# Side-chain swaps in a nanobody against MacpA

The target is MacpA, from Pseudomonadota: MNPERRNMYMEEIYTFVVSTLASSCKVQPGDIEPTTNLFADLGIDSVDFLDAVFCIEKHYDIRIPVGQWMSAVNEGNAAMTDYFVMEHFVAQIAARAAASA

The starting nanobody, numbered sequentially along its chain, is: EVQLVESGGGLVQPGGSLRLSCAASGFTFSSSYWSWVRQAPGKGLEWIGRIYTDGSTEYNPSLKSLVTISRDNSKNTLYLQMNSLRAEDTATYYCATEWLIINKYFLAYWGQGTTVTVSS

Computed backbone of the complex, before any changes:
């Protein structure tokens, strides 16, 4: 995939994820930036977040391993920011969507 | 690997009862928090309730009179008993693990769901 096509694909995923989070988690799209911490900055509820995850998984036909991420954080092997800052979250989705295609 | 498998769904008449099961493997069942969530067609996820390690429960106030969550640690199985079912209870039902991270409960692992249809 050439760099220009990859950039368009990443922008498409980012836009979809913003829209999905806004809808499922009842936040304004304008409050979401690449550096936004989904839980610390937006205070979203875990059930609403899972609703967004389900929508994203169905849209791209992928699995998002939130459980593995939470386990790594709980065990001290990762930080919440490794997965739940918007740009990192989108990067995880993009990698899985590309592998699924 | 954590695996959760829901079962017990099917067609039931209004006013009926149904018990769903969730078989768990790949982690210590007795030391985990558990929840049930559901998704009605065309709607978002709705939290049903949670069972704690000591067996105490917490329910969505709108569903509290209709549901009972229980666990059997010897079988690594979570149960959802539903009574007085109505058409609006038609949904896919998921069991999930919960983790307490930074003073908040997070739904971490979930099954593929079992479908309940309430229709006359």
């Amino acid at each position: 995939m050439n760099p220009e096509r990859r950039n368009m694909y990443m922008e498409e995923i980012y836009t979809f994820v913003v829209s999905t989070l806004a809808s499922s988690c009842k936040v304004q799209p304008g409050d979401i930036e690449p550096t936004t911490n989904l839980f610390a900055d937006l205070g979203i509820d875990s059930v609403d977040f899972l609703d967004a995850v389900f929508c994203i998984e169905k849209h791209y036909d992928i699995r998002i391993p939130v459980g593995q991420w939470m386990s790594a954080v709980n065990e001290g092997n990762a930080a919440m920011t490794d997965y739940f800052v918007m740009e990192h979250f989108v990067a995880q989705i993009a990698a899985r969507a590309a592998a699924s295609a | 690997e954590v695996q959760l498998v829901e079962s017990g769904g099917g067609l039931v008449q209004p006013g009926g009862s149904l018990r769903l099961s969730c078989a768990a493997s790949g982690f210590t069942f007795s030391s985990s928090y558990w929840s049930w969530v559901r998704q009605a067609p065309g709607k978002g996820l709705e939290w049903i309730g949670r069972i704690y390690t000591d067996g105490s429960t917490e329910y969505n106030p709108s569903l509290k009179s209709l549901v009972t969550i229980s666990r059997d640690n010897s079988k690594n199985t979570l149960y959802l008993q539903m009574n007085s079912l109505r058409a609006e209870d038609t949904a896919t039902y998921y069991c999930a693990t919960e983790w307490l991270i930074i003073n908040k409960y997070f739904l971490a692992y979930w099954g593929q769901g079992t479908t309940v249809t309430v229709s006359s």

Every structure and outcome here comes from computation, not from a laboratory measurement.

## Design 1: A108L

Ala108, in the binder's CDR3 loop, rests against target Met70 and forms a backbone-to-backbone hydrogen bond with target Gly67. For the A108L variant, the predicted strength of binding shrinks. The complex cannot be modelled reliably, so the new contacts are unknown, but leucine may be too bulky where the backbones meet. The starting sequence remains the working design.

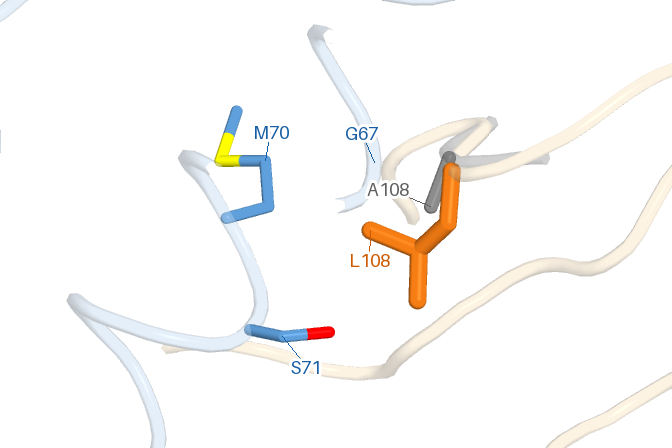
A108L, with the old side chain gray, the new one orange, and target Gly67, Met70 and Ser71 blue. Here and below, any dashes link polar atoms that lie close in one sampled model; the discussion ignores those that don't recur across predictions.

## Design 2: K104R+L107V

In CDR3, Lys104 grazes target Gly43 and Ile44, while Leu107 touches target Val47 and Leu50 and hydrogen-bonds through its backbone to target Ser46. The K104R+L107V pair boosts predicted affinity and is carried forward.

Arg104 lies against target Phe39 and bonds to the backbone of target Ile44. Val107 keeps the leucine's contacts except Val47. Elsewhere, binder Ile101 reaches target Val73, and binder Tyr109 bonds to target Ser71. Arginine's guanidinium group may anchor the loop, although neither swap can be credited alone.

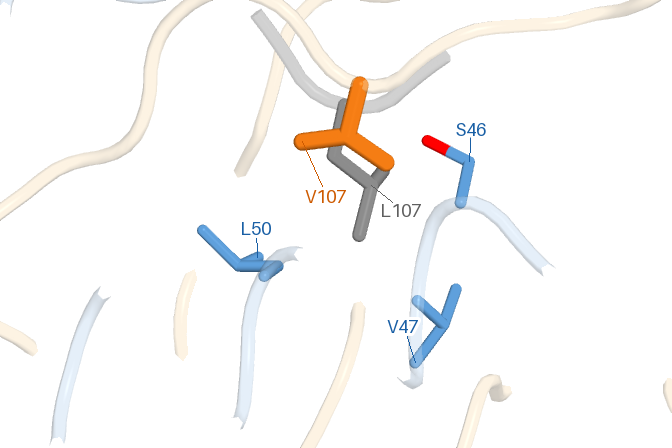
L107V beside target Ser46, Val47 and Leu50.

## Design 3: V107I+Y109T

Binder Val107 contacts target Ser46 and Leu50. Tyr109, also in CDR3, lies over target Gly67 and hydrogen-bonds to the target at Ser71 and the backbone of Gly67 and Gln68. The binder bearing V107I+Y109T is predicted to stick far worse than the working design.

Ile107 keeps the valine's contacts and adds target Val47, but Thr109 makes no lasting contact, and binder Ile101 leaves target Val73 and Met80. Threonine's short reach is the likelier cause, though the swaps are not separated.

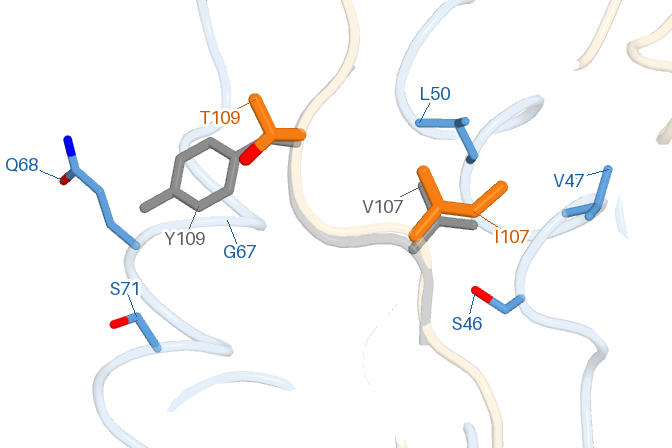
V107I+Y109T with target Ser46, Val47, Leu50, Gly67, Gln68 and Ser71.

## Design 4: Y105R

Tyr105 in CDR3 only brushes target Ser46. With Y105R, the binder's modelled hold on the target loosens sharply. No dependable binding geometry emerges, and the tyrosine's faint contact does not explain the loss. A positive charge next to binder Arg104 might disturb the loop.

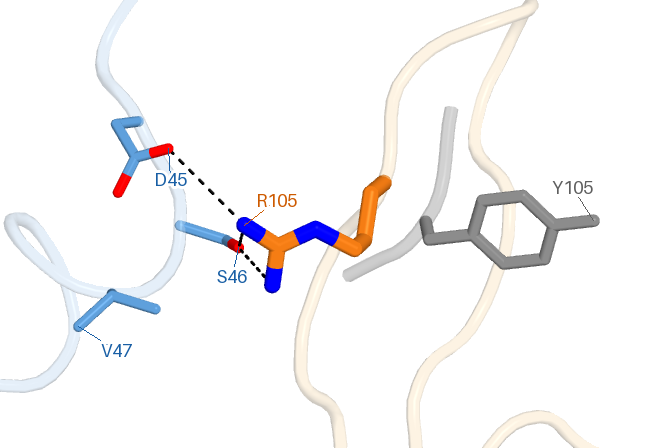
Y105R near target Asp45, Ser46 and Val47.

## Design 5: W99F

Trp99, early in CDR3, leans on target Asn74. For the W99F variant, the computed strength of binding grows substantially, and the swap joins the working design. Phe99 touches target Met70 and Ser71 as well as Asn74. The smaller ring probably settles against this helix more closely than the broad indole can.

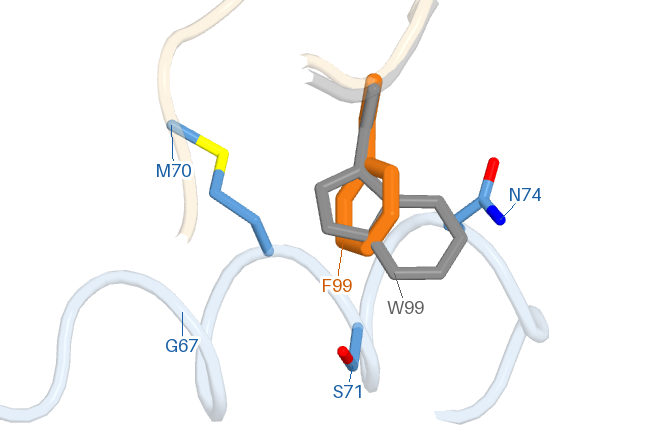
W99F with target Gly67, Met70, Ser71 and Asn74.

## Design 6: Y109Q

Binder Tyr109 covers target Gly67 and bonds to the target's Ser71 and the backbone of Gly67 and Gln68. The Y109Q swap severely compromises predicted affinity. Gln109 still touches Gly67, but the hydrogen bonds vanish, and a new contact between binder Leu45 and target Val47 does not compensate. A flexible polar chain apparently cannot replace a rigid ring that holds its hydroxyl in position.

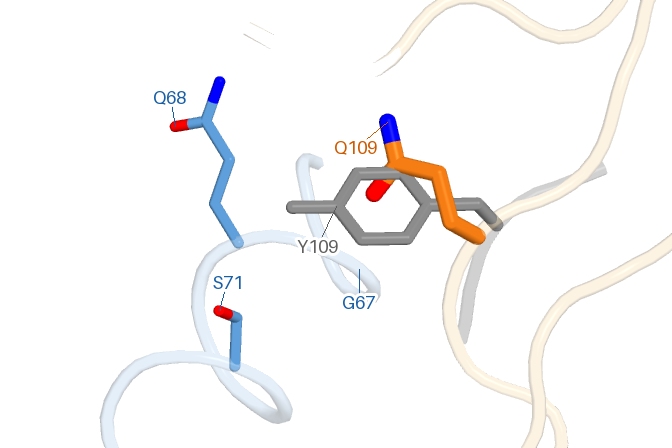
Y109Q beside target Gly67, Gln68 and Ser71.

## Design 7: R104V

In the working design, Arg104 hydrogen-bonds to the backbone of target Phe39 and Ile44. The binder bearing R104V is expected to stick less well. Val104 has no stable contact with the target, which suggests that this position needs a long side chain able to donate hydrogen bonds.

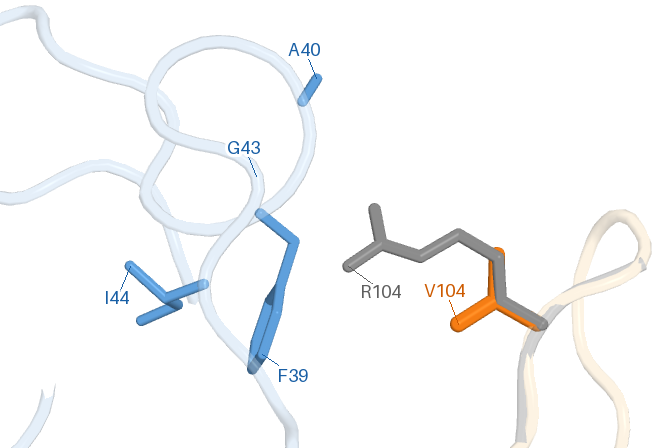
R104V with target Phe39, Ala40, Gly43 and Ile44.

## Design 8: W34M

Trp34, in the binder's CDR1, makes no sustained contact with MacpA. With W34M, the predicted hold on the target tightens, and the working design takes up the swap. Met34 also stays off the target, but binder Ile101 gains a contact with target Met70. The benefit is presumably indirect, perhaps through packing within the nanobody that repositions CDR3.

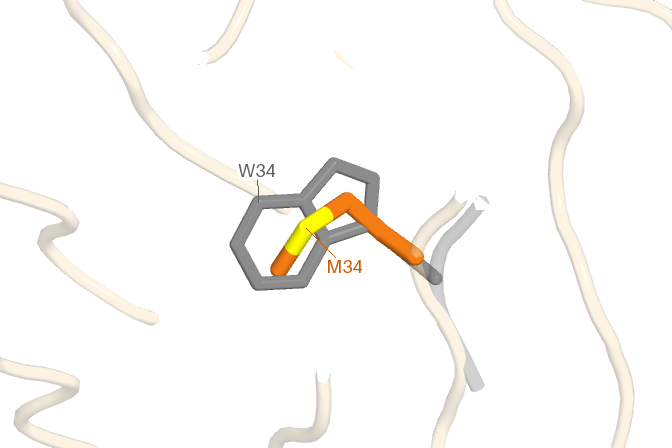
W34M, with no target residue close enough to be drawn.

## Design 9: Y105T+F106Y

Binder Tyr105 skims target Ser46, and its CDR3 neighbour Phe106 sits among target Phe39, Met70 and Met80. For the Y105T+F106Y variant, the predicted strength of binding shrinks.

Thr105 remains peripheral. Tyr106 exchanges Met80 for target Ile44, Asp45 and Ser46, bonding to the Ile44 backbone. Binder Tyr109 gains a bond to target Ser71, while framework Gln39 loses one to target Asp51. The added hydroxyl may draw the ring from its hydrophobic seat, though Thr105 could share the blame.

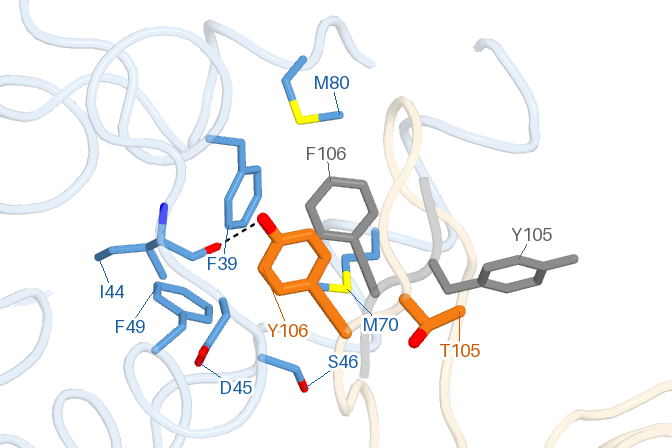
Y105T+F106Y among target Phe39, Ile44, Asp45, Ser46, Met70 and Met80.

## Design 10: L100G

Leu100 in CDR3 makes only glancing contact with target Asn74. The L100G swap compromises computed affinity. Gly100 is just as marginal, but binder Ile101 loses target Met70, even as binder Tyr109 bonds to target Ser71. Glycine probably makes the loop more flexible and its neighbour harder to position.

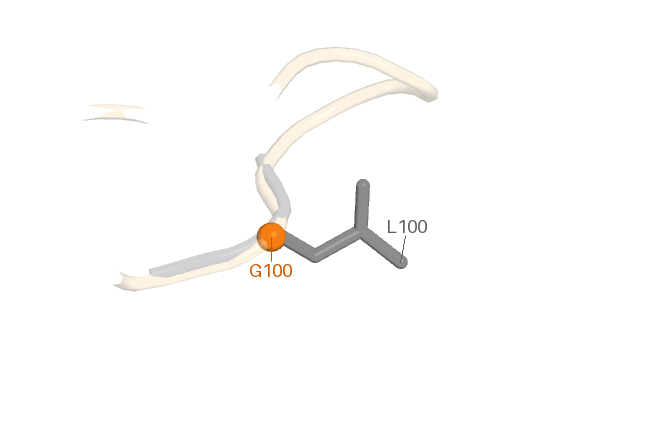
L100G, with no target residue near enough to appear.

## Design 11: A108V

Binder Ala108 touches target Met70 and pairs its backbone with that of target Gly67. The binder bearing A108V is predicted to stick far worse than the working design.

Val108 touches both residues, but the backbone bond is gone. Despite some added CDR3 contacts, framework Tyr94 loses target Phe54, and framework Trp110 loses target Val53 and Val66. The branched side chain seems to wedge the surfaces apart.

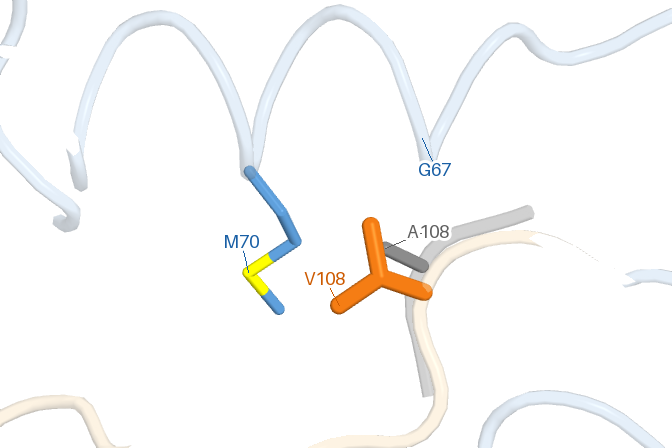
A108V beside target Gly67 and Met70.

## Design 12: Y105I

Binder Tyr105 has only its light contact with target Ser46. With Y105I, the modelled hold on the target is essentially unchanged, and the working design keeps tyrosine. Ile105 grazes the same serine, while the binder trades the bond from Gln39 to target Asp51 for one from Tyr109 to target Ser71. An aromatic ring appears unnecessary here, although arginine fares badly.

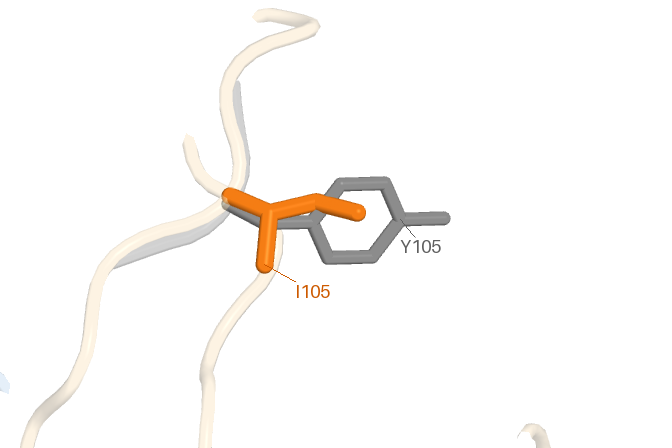
Y105I, with no target residue within drawing distance.

## Design 13: F106L+V107P

Binder Phe106 contacts target Phe39, Met70 and Met80, while binder Val107 touches target Leu50 and bonds through its backbone to target Ser46. For the F106L+V107P variant, the expected strength of binding shrinks.

Leu106 no longer reaches Met80. Pro107 touches Ser46 and Leu50 without the hydrogen bond, consistent with proline's lack of an amide hydrogen. Binder Gln39 also loses its bond to target Asp51. Either swap could account for the decline.

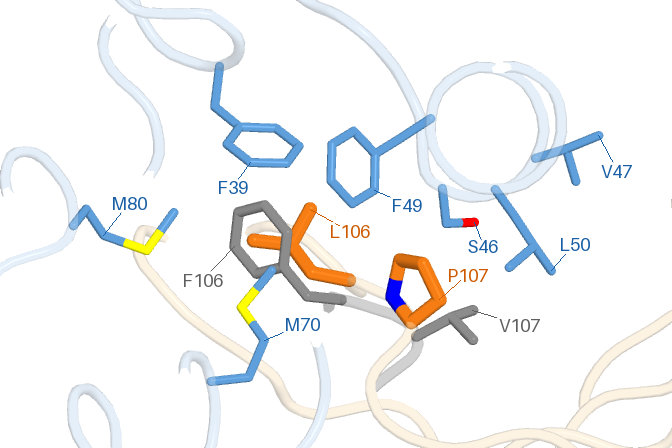
F106L+V107P with target Phe39, Ser46, Leu50, Met70 and Met80.

## Design 14: R104V+Y109L

Binder Arg104 bonds to the target backbone at Phe39 and Ile44, and binder Tyr109 does so at Gly67 and Gln68. The R104V+Y109L pair greatly compromises predicted affinity.

Val104 disengages, and Leu109 merely rests on Gly67. Binder Ile101 and Ala108 lose target Met70, and binder Gln39 loses target Asp51, though binder Phe106 gains target Ser46. The drop exceeds that in design 7, suggesting that the missing tyrosine adds its own cost.

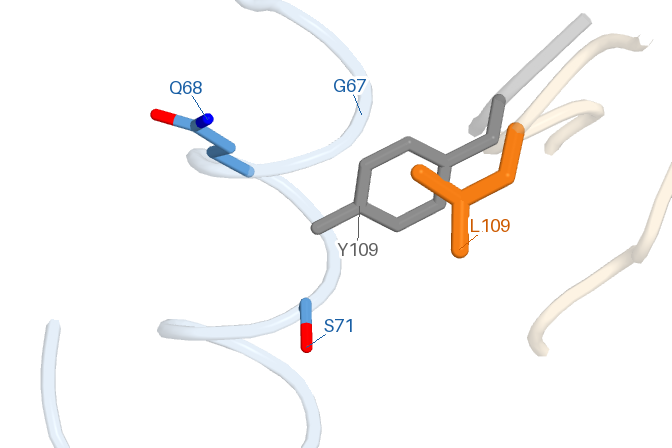
Y109L beside target Gly67, Gln68 and Ser71.

## Design 15: V107G

Binder Val107 sets its side chain against target Leu50 and bonds through its backbone to target Ser46. The binder bearing V107G is computed to stick far worse than the working design. Its placement on the target is too uncertain to assign contacts. Glycine plausibly costs both hydrophobic packing and loop stiffness.

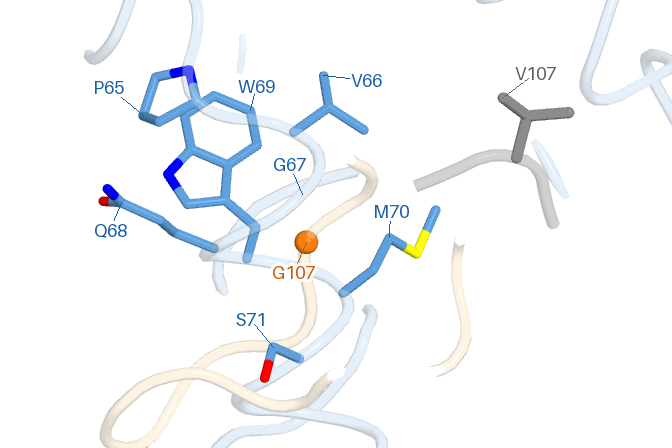
V107G laid onto the working design's pose, with target residues Pro65 through Ser71.

## Design 16: I101L

Ile101 in CDR3 nestles against target Met70, Val73 and Met80. With I101L, the predicted hold stays about the same, and isoleucine is retained. Leu101 touches target Met70, Val73 and Asn74, while binder Ile102 takes over Met80 and binder Arg104 loses its bond to target Phe39. This hydrophobic patch seems to accept either isomer.

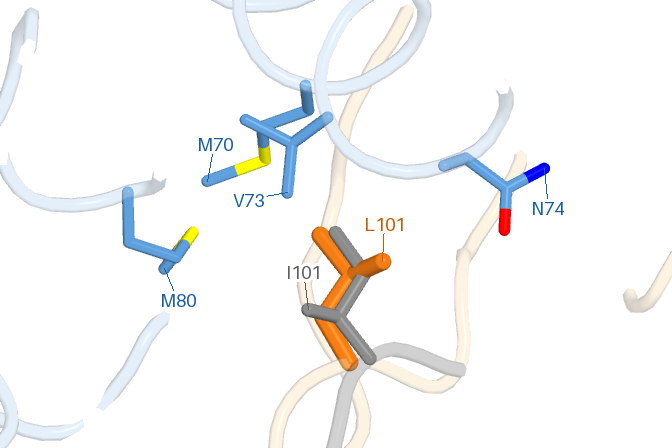
I101L with target Met70, Val73, Asn74 and Met80.

## Design 17: Y109N

Binder Tyr109 lies on target Gly67 and bonds to the backbone there and at target Gln68. For the Y109N variant, the modelled strength of binding shrinks. Asn109 scarcely reaches Gly67, binder Ile101 loses target Met70, and binder Trp110 loses target Val53. Losing the ring and its hydrogen bonds is again the likely cause, but the contacts do not explain why asparagine costs less than glutamine.

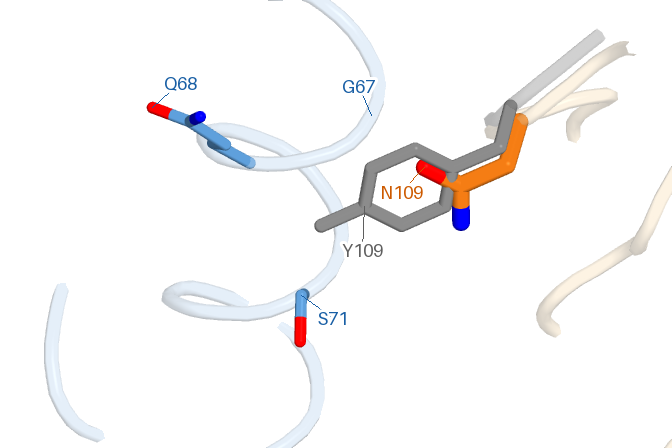
Y109N near target Gly67, Gln68 and Ser71.

## Design 18: V107Y+A108M

Binder Val107 and Ala108 bond through their backbones to target Ser46 and Gly67 and touch target Leu50 and Met70, respectively. The V107Y+A108M pair sharply compromises predicted affinity.

Tyr107 contacts target Ser46, Val47 and Leu50, but the Ser46 bond passes to binder Tyr105. Met108 keeps the alanine's contacts and adds target Ser71. Binder Phe99 loses that serine, and binder Ile101 loses target Met70 and Met80. Together, the larger side chains probably displace the rest of the loop.

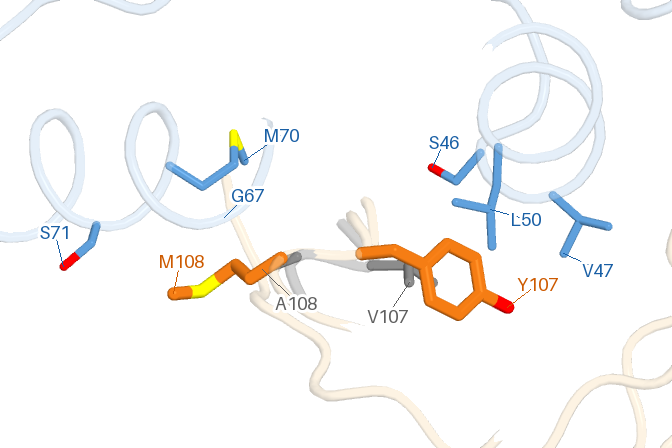
V107Y+A108M with target Ser46, Val47, Leu50, Gly67, Met70 and Ser71.

## What MacpA wants from a binder

The best overall is design 8, which carries W34M+W99F+K104R+L107V and is predicted to bind far better than the start, through a confidently modelled interface.

Its sequence is: EVQLVESGGGLVQPGGSLRLSCAASGFTFSSSYMSWVRQAPGKGLEWIGRIYTDGSTEYNPSLKSLVTISRDNSKNTLYLQMNSLRAEDTATYYCATEFLIINRYFVAYWGQGTTVTVSS

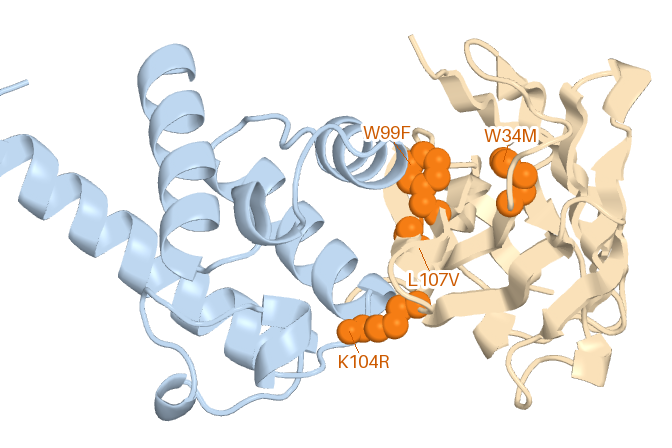
The final complex, with the target pale blue, the binder pale orange, and side chains that differ from the start as orange spheres.

The predictions favor a binder that covers MacpA's hydrophobic helical surface and hydrogen-bonds to its backbone. In the framework, Leu45, Trp47, Tyr94 and Trp110 together cover target Val47, Leu50, Val53, Phe54 and Val66, while Gln39 and the Leu45 backbone bond to target Asp51. Alternatives at these positions are untested.

In CDR3, the favored residues are phenylalanine over tryptophan at 99, isoleucine or leucine at 101, and probably phenylalanine at 106, all gathered around target Met70. Binder Arg104 and Tyr109 supply hydrogen bonds to the target backbone. Between them, a compact hydrophobic residue such as valine at 107 and a small alanine at 108 let the binder's own backbone bond to the target. Away from the interface, methionine is preferred to tryptophan at 34.

The predictions disfavor extra bulk at 108, glycine at 100 or 107, valine at 104, arginine at 105 and every tested replacement of Tyr109. A new contact is of little help when it comes at the expense of the surrounding fit.